Changing a minibinder against a DUF2521 family protein

A tryptophan beside a cysteine is the most distinctive residue of this largely helical site on a DUF2521 family protein from Bacillaceae. Phenylalanines add to its aromatic character, while leucines and acidic side chains make up much of the rest.

Target sequence: MGIVISLEPHRIQKEWKEEKRLLQDLDVREVKATAEKVFTPVFHRFEFPYSFLEEACMDLALEAFLSGGKFSRYVENRALPFTFQLQAGAAAGGIAEELYEFMQCWVEDDPGCYYKEMKEAVDSFIMYWWKRGLETGVRKQSTDFRKR

Starting binder, 64 residues: MSKIEQLFLLFFRFFLRRTGARPKFYQFFKNGFKSSKSPEDREKDWPKFWKKYYEIFLKEFLSE

All structures and binding effects described here were computed, and none was measured.

The binder had three helices. The first lay against the target's Trp16 to Val28 and reached its acidic residues, the second met Phe102 and Trp106, and the third sat near Ser51. Each mutant was compared with the parent, the best design up to that point, and changes always refer to the binder.

Q6F with R22T was predicted to impair binding. No reliable pose emerged. In the parent, binder Gln6 hydrogen-bonded to the backbone of target Val28, and binder Arg22 formed salt bridges with target Glu63 and Glu98. Phenylalanine has no polar group and threonine no charge, so either change may have hurt.

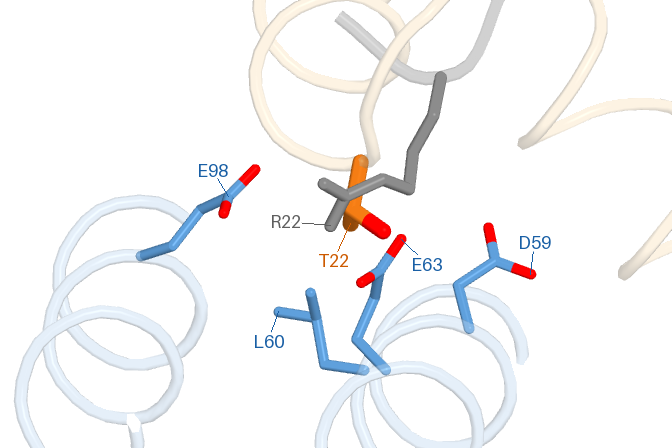
R22T laid onto the parent's pose near target Asp59, Glu63 and Glu98, with the old side chain gray, the new one orange and target residues blue. Dashes in these pictures mark polar contacts in a single prediction; the discussion ignores those that don't recur across predictions.

The mutant carrying M1S, L10F and Y26I underperformed in silico. Its placement was uncertain. Binder Met1 had only grazed target Arg29, but Leu10 had rested on target Leu26 and Val28, and Tyr26 on target Ala56, Leu60, Glu98 and Phe102. Reshaping these packing residues may have spoiled the fit.

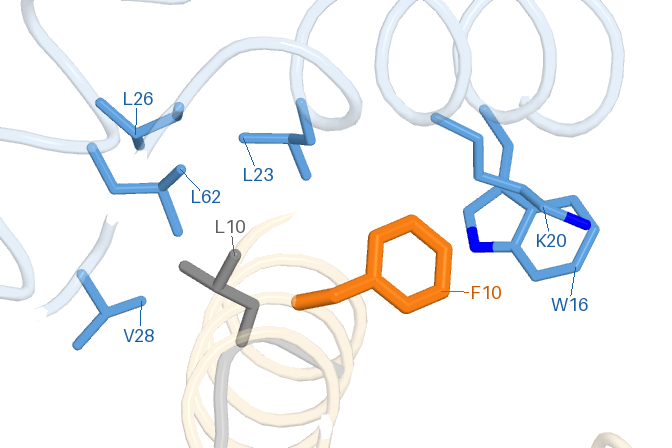
L10F near target Leu23, Leu26 and Val28.

Combining L10F, R42F and E43R was computed to be unfavorable. Again the model found no convincing arrangement. Besides enlarging binder Leu10, the changes removed Arg42, which lay against target Trp106, and reversed the charge of Glu43, a hydrogen-bond partner of target Ser51. Their effects could not be separated.

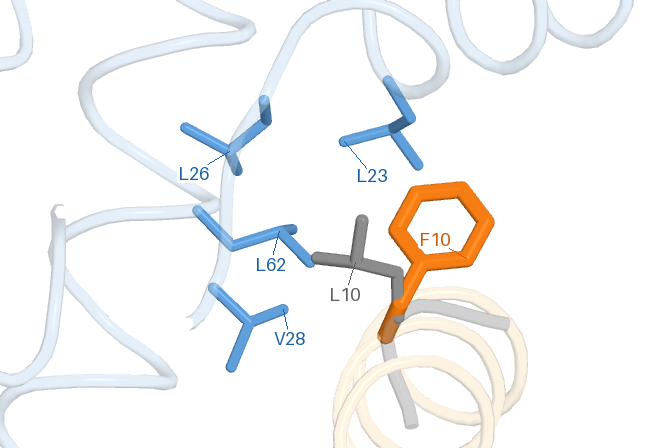
L10F laid onto the parent's pose beside target Leu26 and Val28.

R13L and F14Y together were predicted to diminish binding. The mutant could not be placed with confidence. Binder Arg13 had formed salt bridges with target Glu55 and Asp59, which leucine cannot do. Binder Phe14 had nestled among target Trp16, Glu19, Lys20 and Leu23, and tyrosine was the milder change, keeping the ring.

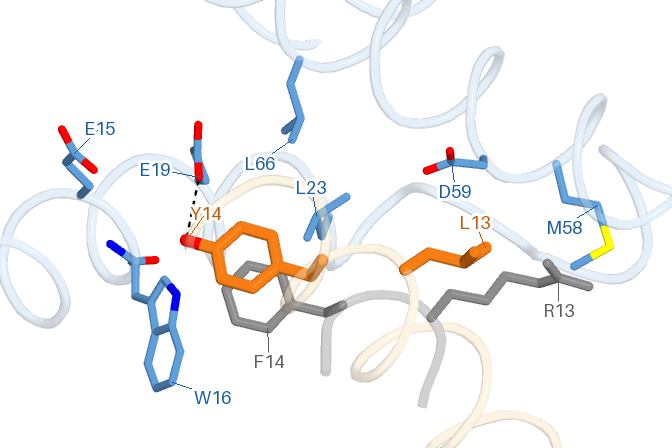
R13L and F14Y near target Trp16, Glu19, Met58 and Asp59.

L9Y, F33K and K48E were jointly predicted to improve binding. Binder Leu9 had lacked a steady partner, whereas Tyr9 reached target Val28 and Met58. Binder Phe33 had touched target Cys105 and Glu108, while Lys33 hydrogen-bonded to the Cys105 backbone and lay along Trp106. Position 48 stayed off the interface. The new contacts plausibly outweighed losses elsewhere, including a hydrogen bond to target Tyr50. This mutant became the parent.

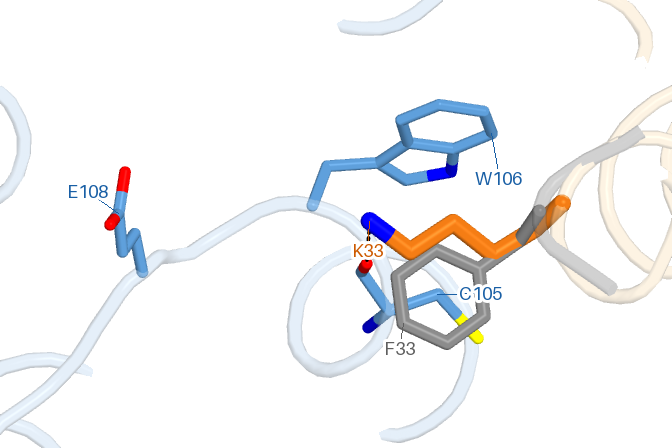
F33K beside target Cys105, Trp106 and Glu108.

Adding F11D and L62K was predicted to boost binding. Binder Phe11 had merely leaned on target Lys20, but Asp11 formed a salt bridge with it. Binder position 62 had no lasting contact either way. Charge pairing is the likelier explanation, though it was not isolated, and both changes were kept.

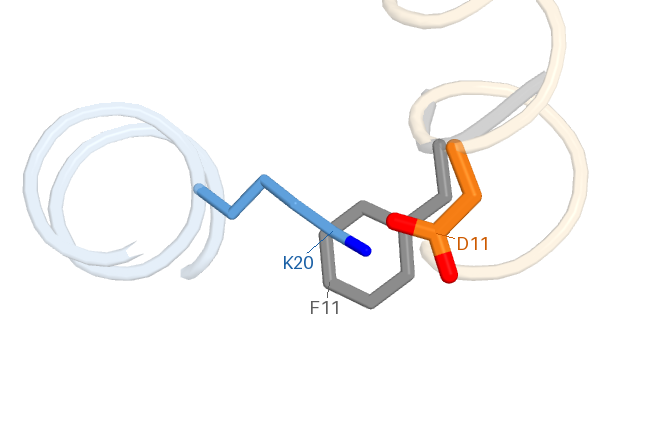
F11D next to target Lys20.

R13Y with K33Y underperformed badly in silico. Binder Tyr13 touched target Asp59, Leu62 and Leu66 and hydrogen-bonded to Glu63, but the arginine's salt bridges were gone. Binder Tyr33 still touched target Cys105 without the lysine's backbone hydrogen bond or its salt bridge to target Asp109. Extra packing apparently could not replace these polar interactions.

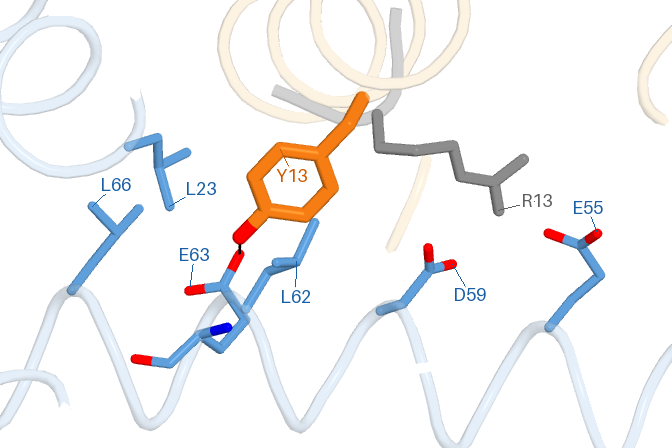
R13Y among target Glu55, Asp59, Leu62 and Glu63.

D11N, F14S and R22E were computed to be strongly unfavorable as a set. No dependable pose remained. The changes neutralized the partner of target Lys20, removed the ring beside target Trp16 and Leu23, and put an acid where binder Arg22 had met target Asp59 and Glu63. Any of these could have been costly.

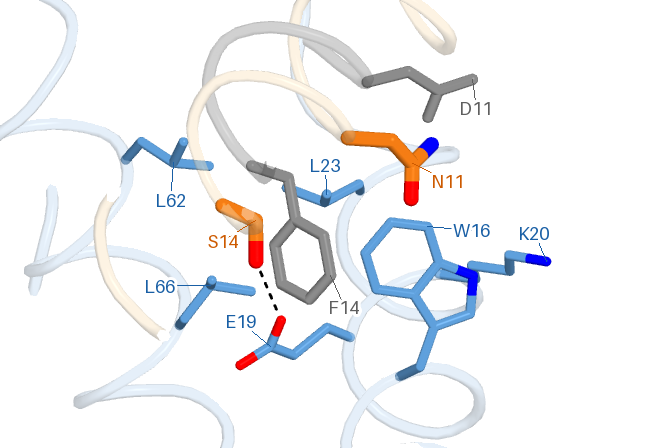
D11N and F14S near target Trp16, Lys20 and Leu23.

Q6I plus K30V was predicted to impair binding severely. Binder Ile6 touched target Val28 and Arg29 but could not make the glutamine's backbone hydrogen bond. Binder Val30 lost the lysine's reach to target Phe102 and Cys105. Binder Lys3 also lost its bond to the backbone of target Gln24, suggesting that the start of the first helix had loosened.

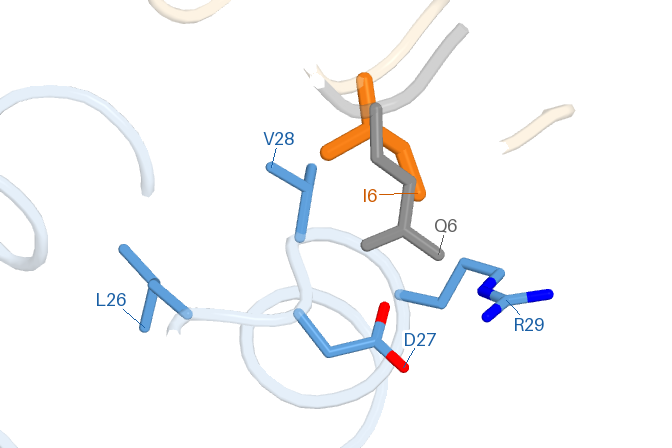
Q6I beside target Val28 and Arg29.

The pair R17H and R18I was predicted to diminish binding. Binder Arg17 had formed salt bridges with target Glu19 and Glu63, but the shorter, mostly neutral histidine only touched Glu63. Binder Ile18 contacted target Ile12 in place of Trp16. The acidic surface probably suited a long, positive side chain better.

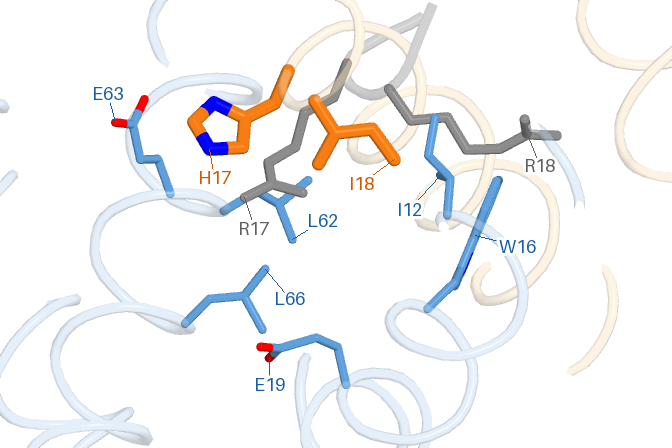
R17H and R18I near target Ile12, Trp16, Glu19 and Glu63.

With R13L and E43F, the mutant greatly underperformed in silico. Binder Leu13 settled against target Met58 and Leu62, giving up the salt bridges to Glu55 and Asp59. Binder Phe43 met target Phe52 and Trp106 but lost the hydrogen bonds to Ser51. Both changes traded polar pairing for hydrophobic contact, seemingly a poor exchange here.

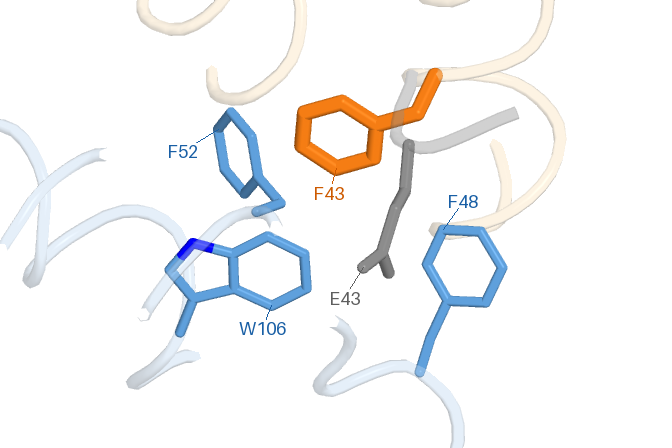
E43F near target Phe48, Phe52 and Trp106, with the old binder laid onto the new pose.

M1V with R22D was computed to be unfavorable. Binder Val1 lost the methionine's contacts with target Val28 and Arg29. Binder Asp22 gave up the salt bridge to target Glu63 and sat close to Asp59 and Glu98, where repulsion would be expected. Binder Arg17 and Arg18 found new acidic partners, apparently without making up the loss.

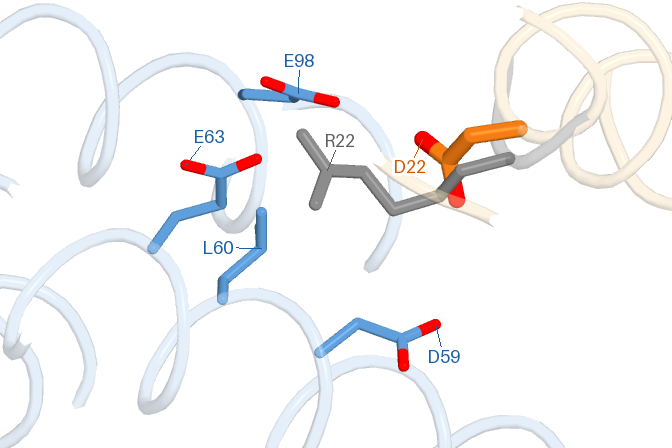
R22D facing target Asp59, Glu63 and Glu98.

F14Y and E64D left predicted binding about the same. Binder Tyr14 kept the phenylalanine's contacts, touched target Leu66 and hydrogen-bonded to target Glu19. Binder Asp64 lost the glutamate's salt bridge to target Lys20. Gains and losses may have cancelled, and the tolerance of tyrosine pointed to R13L in the earlier pairing. The parent was retained.

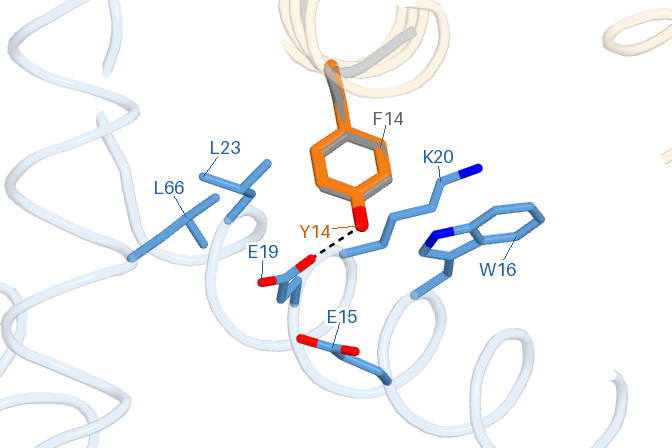
F14Y among target Trp16, Glu19, Leu23 and Leu66.

Together, G32I, P39D and W46K outperformed the parent in silico. Binder Ile32 reached target Phe52, which the glycine had not. Binder Lys46 replaced the tryptophan's hydrogen bond to target Glu55 with a salt bridge, bonded to Ser51 and touched Phe52, while binder Trp50 now hydrogen-bonded to Glu55. At binder position 39, contact moved from target Tyr50 and Trp106 to Pro49. Better coverage of Phe52 and charge pairing probably helped, and all three changes were carried forward.

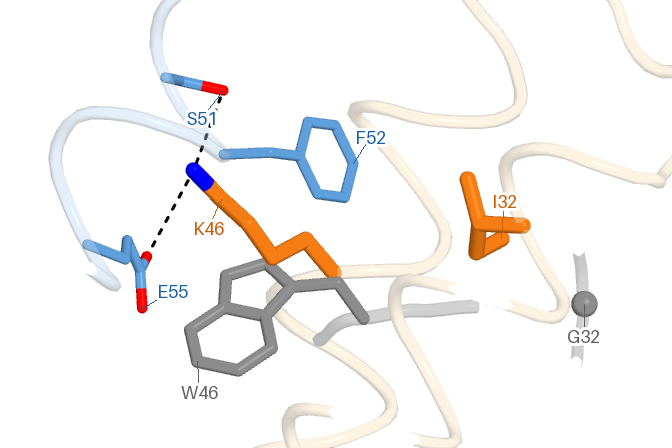
G32I and W46K around target Ser51, Phe52 and Glu55.

P47N with E64Q was computed to be favorable. Neither new residue held a steady contact, though binder Glu64 had brushed target Lys20, and binder Arg13 lost its salt bridge to target Glu55. The contacts did not explain the gain. This mutant became the parent.

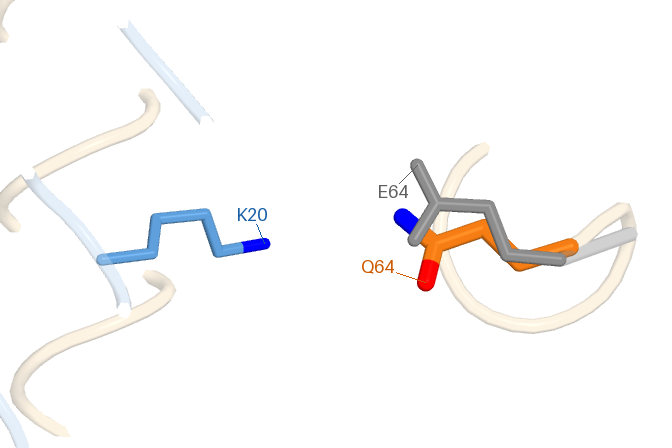
E64Q near target Lys20.

A21L and Y26S were predicted to diminish binding sharply. Binder position 21 stayed clear of the target, while Ser26 lost the tyrosine's contact with target Phe102. Removal of that aromatic packing is the more evident cause, although the leucine might have disturbed the binder itself.

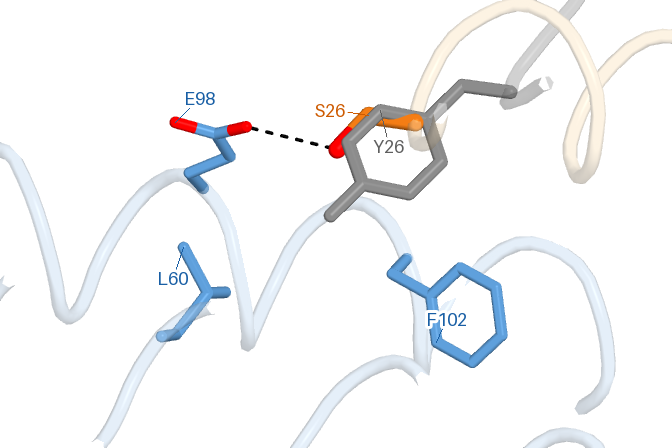
Y26S near target Leu60, Glu98 and Phe102.

The double change I32A and K33A underperformed in silico. Binder Ala32 no longer reached target Phe52 and only grazed Trp106. Binder Ala33 still touched target Cys105 and Trp106 but lacked the backbone hydrogen bond. Side-chain length seemed to matter at this end of the second helix.

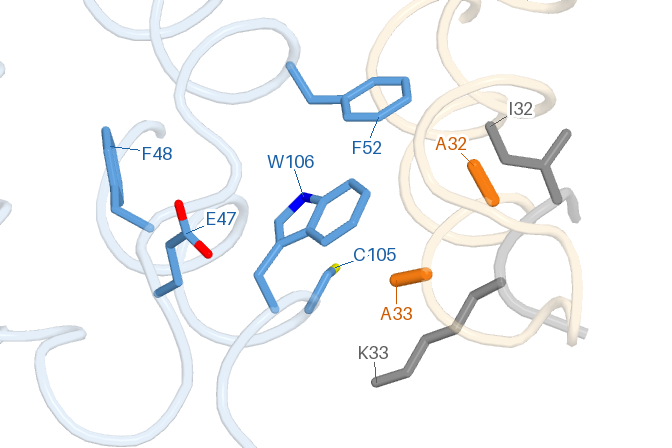
I32A and K33A near target Phe52, Cys105 and Trp106.

R13L, A21L and Y26S in combination were computed to be highly unfavorable. Binder Leu13 exchanged the salt bridge with target Asp59 for contact with Met58 and Leu62. Binder Leu21 found no partner, Ser26 left target Phe102, and Arg22 lost target Glu63. Since the other two changes had already fared badly, this said little about R13L itself.

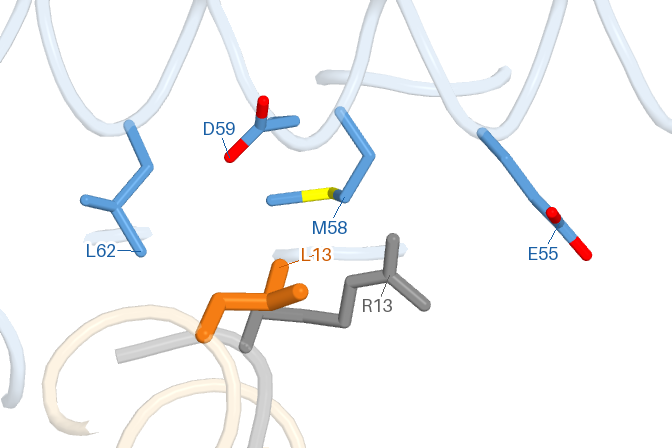
R13L beside target Met58, Asp59 and Leu62.

Q6E, L7K and R13L were predicted to impair binding greatly. Binder Glu6 gained a salt bridge with target Arg29, but lost the hydrogen bond to the Val28 backbone and approached the like-charged Asp27. Binder Lys7 lost the leucine's contact with target Gln24, and Leu13 again gave up target Asp59. One new ion pair apparently could not offset these losses.

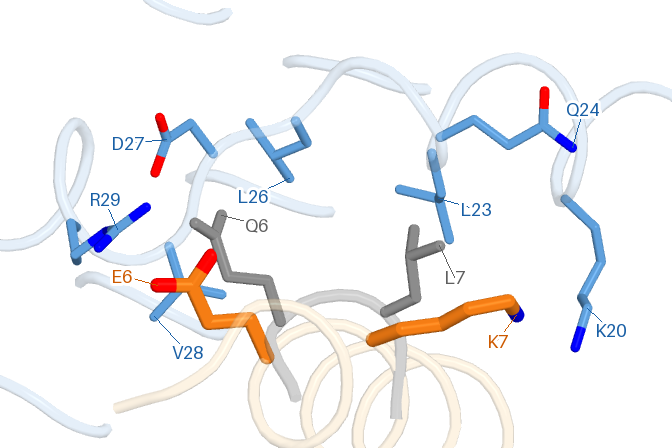
Q6E and L7K near target Gln24, Asp27, Val28 and Arg29.

The best design overall was the mutant that introduced P47N and E64Q, which also carried L9Y, F11D, G32I, F33K, P39D, W46K, K48E and L62K. It far outperformed the starting binder in silico, with a confidently modelled interface.

Final sequence: MSKIEQLFYLDFRFFLRRTGARPKFYQFFKNIKKSSKSDEDREKDKNEFWKKYYEIFLKEFKSQ

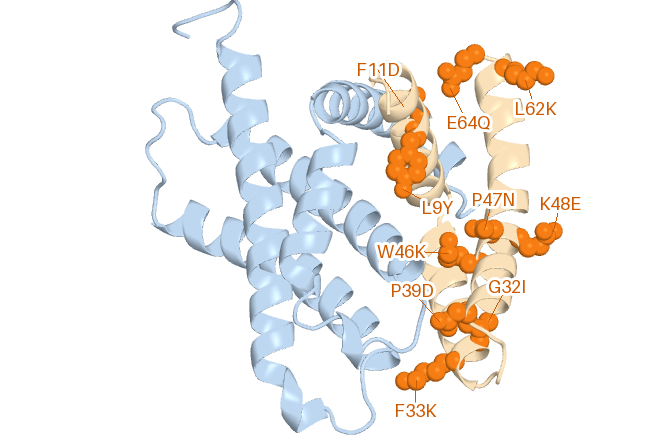
The final complex, with the target pale blue, the binder pale orange and side chains that differ from the start as orange spheres.

Because changes always came in groups, the lessons for single positions are inferences. The predictions favor long, positive side chains facing the target's acids: binder Arg13, Arg17 and Arg22 toward target Asp59, Glu19 and Glu63, and binder Lys46 toward target Glu55. They favor an acid at binder position 11, opposite target Lys20. Hydrogen bonds appear valuable from binder Gln6 and Lys33 to the backbones of target Val28 and Cys105, and from binder Glu43 to target Ser51.

For packing, the predictions favor binder Tyr9 and Leu10 around target Val28, phenylalanine or tyrosine at position 14 beside target Trp16 and Leu23, and binder Tyr26, Phe29 and Ile32 over the patch formed by target Phe52, Phe102 and Trp106. They disfavor an acid at binder position 22, small residues at 14, 26 and 32, and hydrophobic replacements that sacrifice a salt bridge or hydrogen bond, even when these add new packing.